The starting design is a 63-residue helical minibinder that rests its second and third helices against a DUF2247 family protein from Bacillus.

Target sequence: MQERSENIMYSYKIFKTYRLQYSWSTLLTGLKLGLLSIEEIDTYAANYLIDNPHVSDDVLLELTWGKCDKEKAIELIETIVMDLAIPWNGDVEERKWKYCILMSMREKNNDYDALLENIANLYSDFNYPDDMKGFIYYLEPDDGYDPSKYTKSENIKRLINKLDSFLQSEQKALQEV

Starting binder: MSDDEERRRLLSQIRDVVARSGGNEELQELLRRVEAVYAQGELTVIALEALLQLAIYRARRSR

Binder V34, V37 and L51 gather around target I50, while binder R33 and R58 form salt bridges with target D51 and D42, respectively. All structures and binding changes here are computed predictions, not observations. Each design mutates the incumbent, the best binder so far.

## Design 1

Binder E26 pairs with target K13, and binder I46 lies against target L61. What do E26Y and I46L do?

Result: Predicted affinity rises sharply, and this becomes the incumbent. Y26 trades the salt bridge for packing against target T43, while L46 only grazes target L61. These contacts do not readily explain so large a gain.

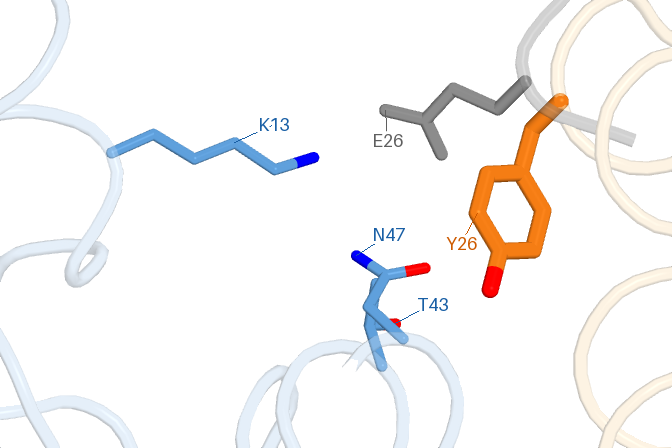
E26Y near target K13, T43 and N47, with the old side chain gray, the new orange and target residues blue. Here and below, any dashes link polar atoms that lie close in one sampled model; the text follows the consensus of the predictions, so the two can differ.

## Design 2

Binder V34 touches target I50, V37 meets target P53, and Y57 brushes target W65 and G66. How do V34W, V37F and Y57W fare?

Result: The design badly underperforms in silico, with no reliable placement on the target. The valine sites may lack room for large rings.

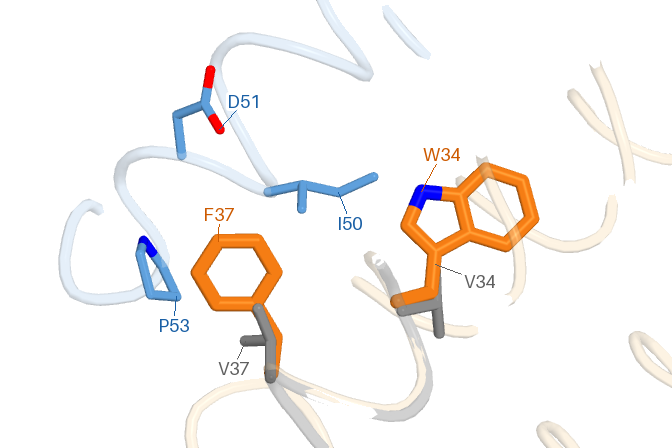
V37F and V34W overlaid on the incumbent's pose, near target I50, D51 and P53.

## Design 3

Binder L30 grazes target I50, E49 has no steady partner, and L54 leans on target D42. What follows from L30R, E49N and L54M?

Result: Predicted affinity falls steeply, and the binding pose is uncertain. A charge near the hydrophobic target I50 is one possible cause.

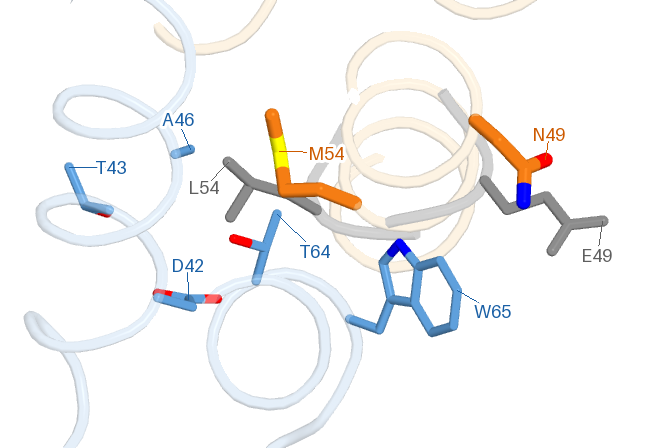
L54M and E49N with target D42, T43, A46, T64 and W65.

## Design 4

Binder R33 engages target N47, I50 and D51, while binder L54 and R61 both contact target D42. What about R33M, L54K and R61Y?

Result: This is expected to be a much weaker binder, without a dependable pose. Removing two salt-bridging arginines together may contribute.

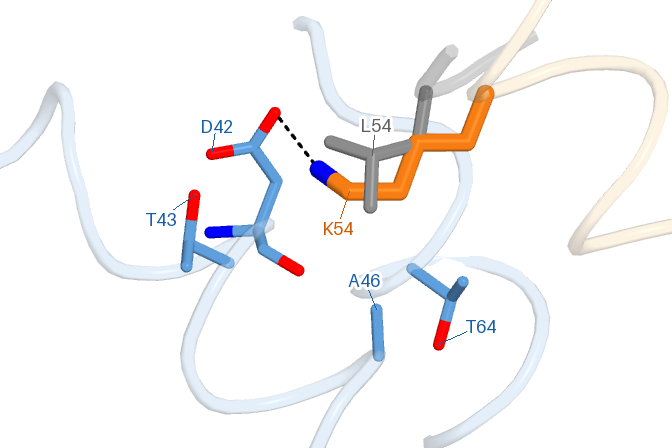
L54K beside target D42, T43, A46 and T64.

## Design 5

Binder Y26 touches target T43; V37 and E42 meet target P53, with E42 also hydrogen-bonding to target H54. Where do Y26L, V37F and E42Y lead?

Result: The modelled interface deteriorates. The binder sits differently, with F37 on target W65, Y42 on target K67 and L26 unpartnered. The new rings may fit poorly around target P53.

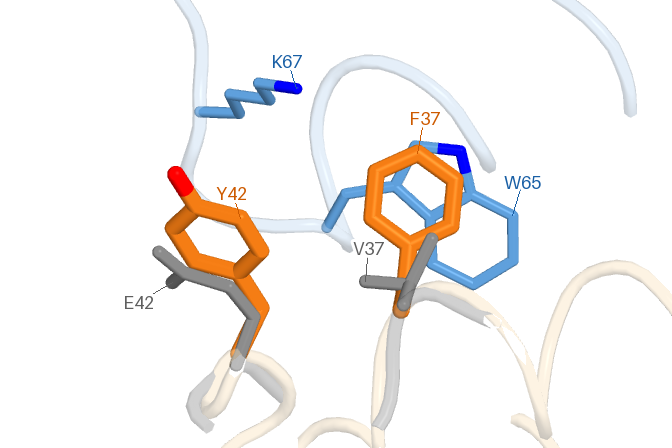
E42Y and V37F with target W65 and K67, the two binders superposed.

## Design 6

Binder L43 skims target P53, L51 nestles among target A46, L49 and I50, and R61 pairs with target D42. What happens with L43F, L51E and R61T?

Result: Predicted affinity plunges, and no clear pose emerges. L51E is the likeliest cause, since burying a carboxylate among hydrophobic residues is costly.

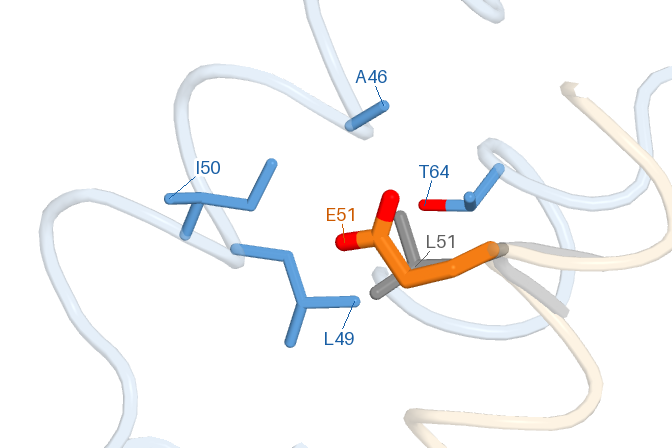
L51E overlaid on the incumbent's pose, near target A46, L49 and I50.

## Design 7

Binder Y26 contacts target T43, L51 fills that hydrophobic patch, and Q53 lies against target W65. How do Y26Q, L51Y and Q53W compare?

Result: The design underperforms severely in silico and cannot be placed with confidence. Tyrosine may be too bulky and polar for the leucine's site.

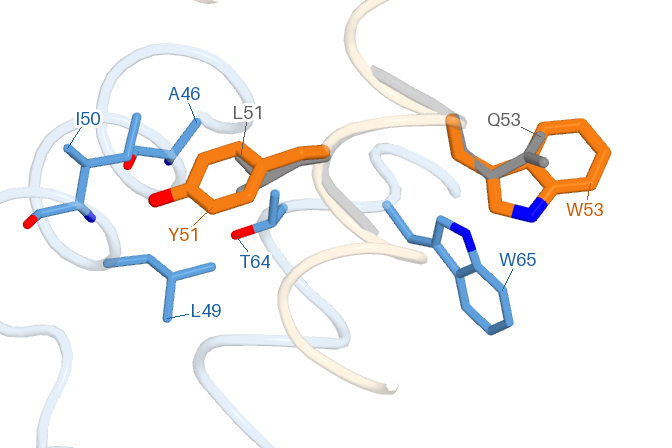
L51Y and Q53W overlaid on the incumbent's pose, near target L49, I50 and W65.

## Design 8

Binder Y26 packs against target T43, R58 hydrogen-bonds to it, and Q53 touches target W65. What comes of Y26A, Q53Y and R58L?

Result: A far weaker binder is expected, its pose unresolved. Losing both partners of target T43 could be responsible.

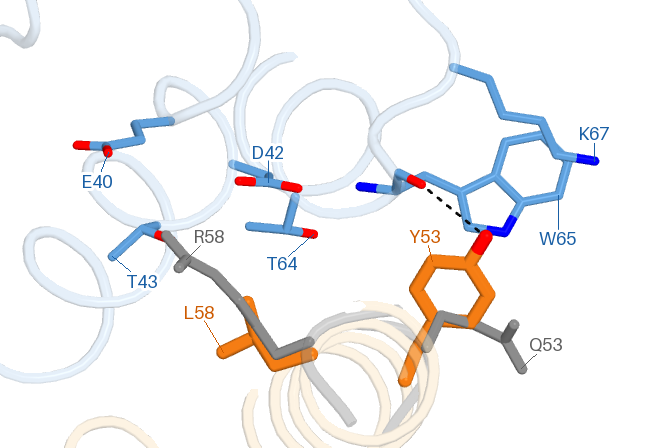
Q53Y and R58L with target D42, T43, T64 and W65.

## Design 9

With binder Y26 still on target T43 and Q53 on target W65, what do Y26E and Q53A bring?

Result: Predicted affinity falls. E26 regains its salt bridge to target K13, and A53 still touches target W65. Alanine may cover that ring less fully, but the contacts leave the cause open.

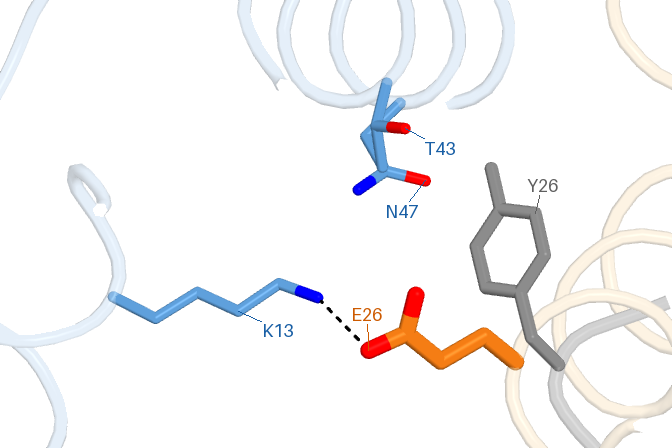
Y26E near target K13, T43 and N47.

## Design 10

Binder R7 and Q13, in the first helix, have no steady target contact, while L54 touches target D42. What is the effect of R7I, Q13E and L54Y?

Result: The modelled interface improves, and all three mutations carry forward. Y54 packs against target D42, T43 and A46 and hydrogen-bonds to T43. Binder L30 settles onto target I50, while Y26 loosens from target T43. Since I7 and E13 remain unengaged, tyrosine's broad ring and hydrogen bond are the likely explanation.

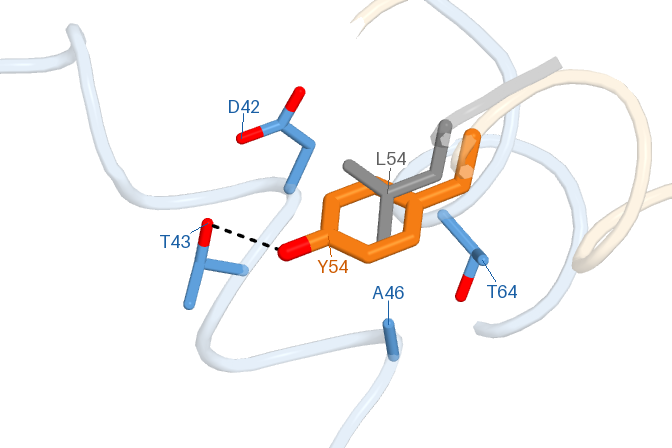
L54Y beside target D42, T43, A46 and T64.

## Design 11

Binder R33 spans target N47, I50 and D51, V37 meets target P53, and T44 has no regular partner. What do R33Q, V37H and T44S change?

Result: The modelled interface deteriorates greatly. In a different pose, Q33 and H37 lie against target W65, and S44 stays free. Polar histidine may replace valine poorly beside target P53.

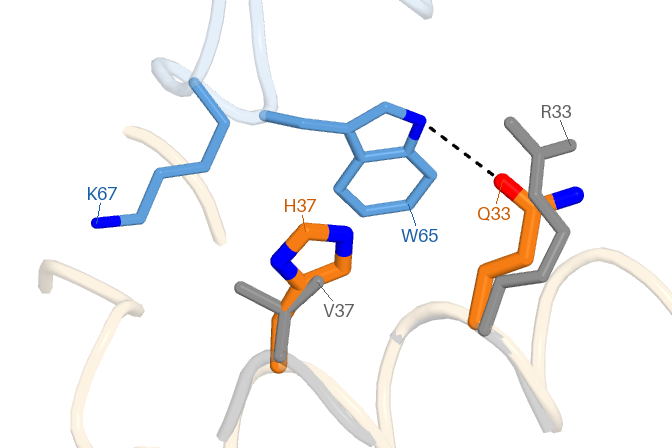
R33Q and V37H with target W65 and K67, the two binders superposed.

## Design 12

Binder A47 touches target L49, and Y54 covers target D42, T43 and A46. How do A47L and Y54G play out?

Result: Predicted affinity drops sharply. L47 keeps the contact with target L49, but binder L51 loses it, and G54 merely brushes target T64. Removing the ring probably costs packing, and glycine may destabilize the helix.

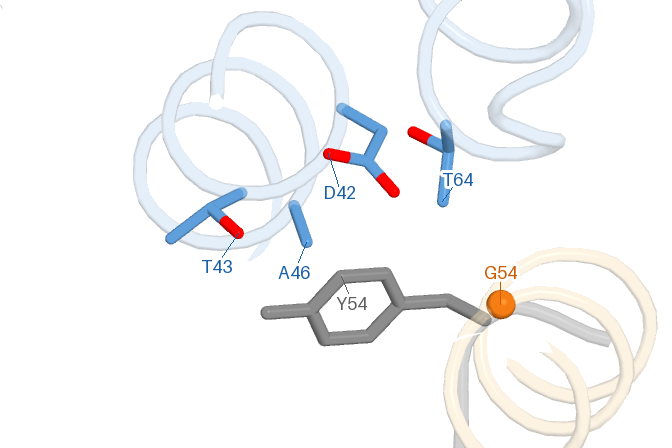
Y54G with target D42, T43, A46 and T64.

## Design 13

Binder Y26 skims target T43 and N47, E42 meets target P53, and A47 faces target L49. What about Y26V, E42Y and A47F?

Result: The design underperforms by a wide margin in silico, with no trustworthy pose. Phenylalanine may overcrowd the alanine's site.

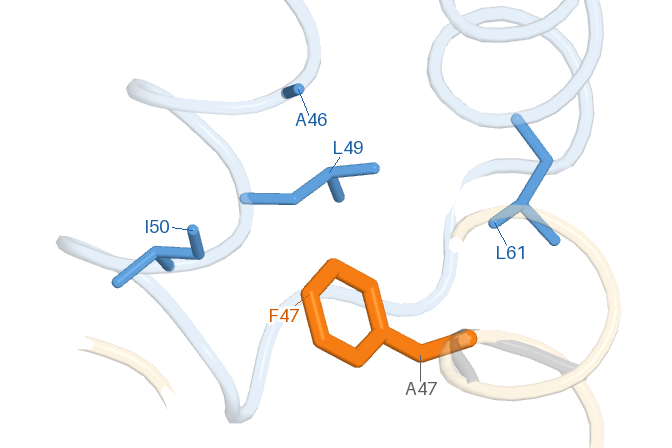
A47F among target A46, L49, I50 and L61.

## Design 14

Binder L51 occupies the hydrophobic patch, and R58 makes polar contacts with target E39, D42 and T43. What follows from L51Y and R58F?

Result: Expected binding is much weaker, and the placement is uncertain. Crowding the patch and removing arginine's bonds could both contribute.

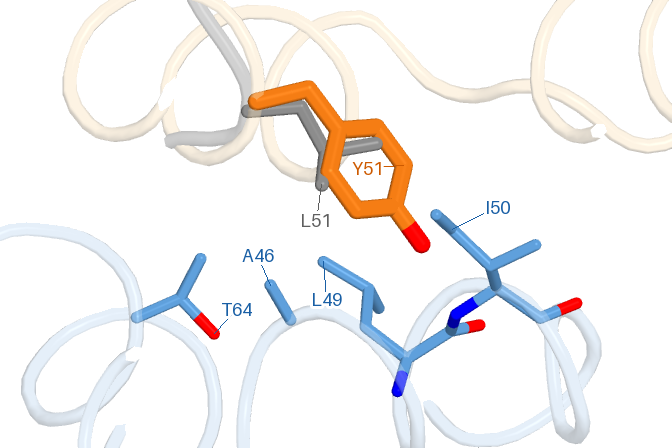
L51Y overlaid on the incumbent's pose, near target A46, L49 and I50.

## Design 15

Binder Y26 grazes target T43 and N47, R33 holds target N47, I50 and D51, and L43 now lacks a steady partner. How do Y26E, R33Q and L43F fare?

Result: The design outperforms the incumbent in silico and replaces it. E26 is unengaged, and Q33 keeps only the packing against target I50. F43 meets target P53, while binder T44 gains hydrogen bonds to the target backbone at P53 and V55. Aromatic rings pack well on proline, so F43 may anchor this loop.

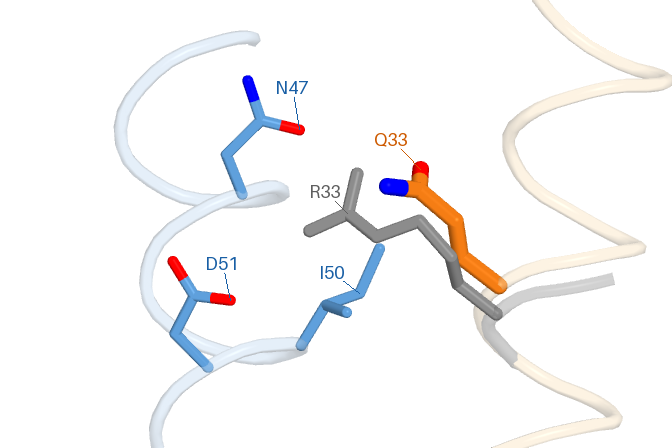
R33Q beside target N47, I50 and D51.

## Design 16

Binder E42 contacts target P53 and H54, F43 rests on target P53, and E49 brushes target L61. What do E42K, F43Y and E49Q do?

Result: Predicted affinity falls steeply. Y43 still touches target P53, but K42 scarcely reaches the target loop, and binder L51 and R61 lose contact with target I50 and E39, respectively. The charge reversal may unsettle the binder's loop.

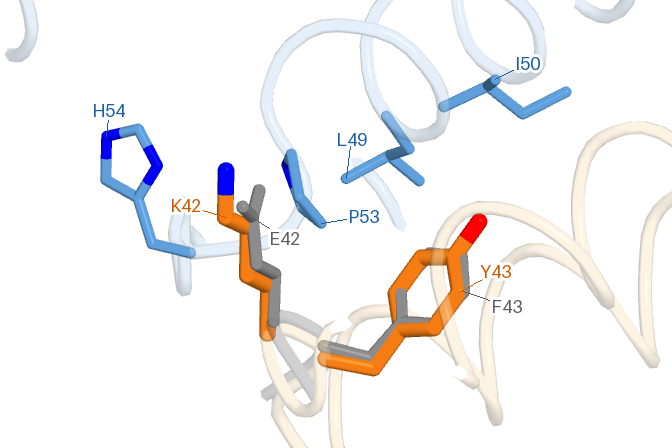
E42K and F43Y near target L49, I50, P53 and H54.

## What this target wants

Design 15 is the best overall and is expected to be a far stronger binder than the start. It carries R7I, Q13E, R33Q, L43F, I46L and L54Y, with position 26 back to glutamate.

Final binder: MSDDEEIRRLLSEIRDVVARSGGNEELQELLRQVEAVYAQGEFTVLALEALLQYAIYRARRSR

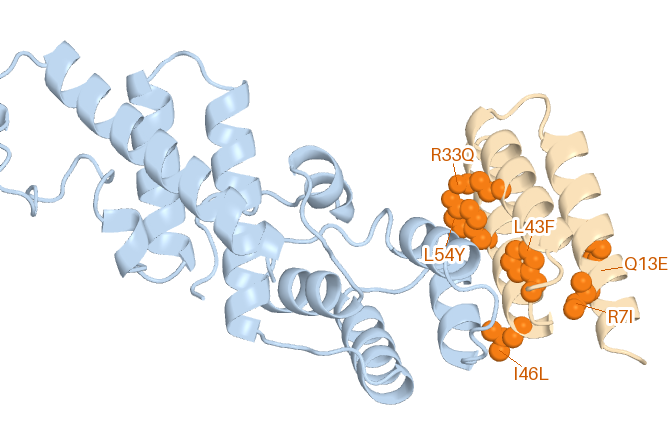
The final complex, target pale blue and binder pale orange, with side chains that differ from the start as orange spheres.

Because mutations always come in groups, single-position preferences are inferences. The predictions favor an aliphatic center: binder L30, V34 and L51 around target I50, V37 on target P53, and L46 beside target L61. On one side, they favor a loop with acidic E42, aromatic F43 and hydrogen-bonding T44 along target P53 to V55. On the other, binder Y54 offers a ring and a hydrogen bond to target T43, R58 and R61 pair with the acidic target D42 and E39, and binder Q53 lies against target T64 and W65.

Salt bridges from binder positions 26 and 33 appear dispensable. The predictions disfavor designs with charge or a large ring at binder position 51, rings at 34 or 37, extra bulk at 47, glycine at 54, or replacements for E42 and R58.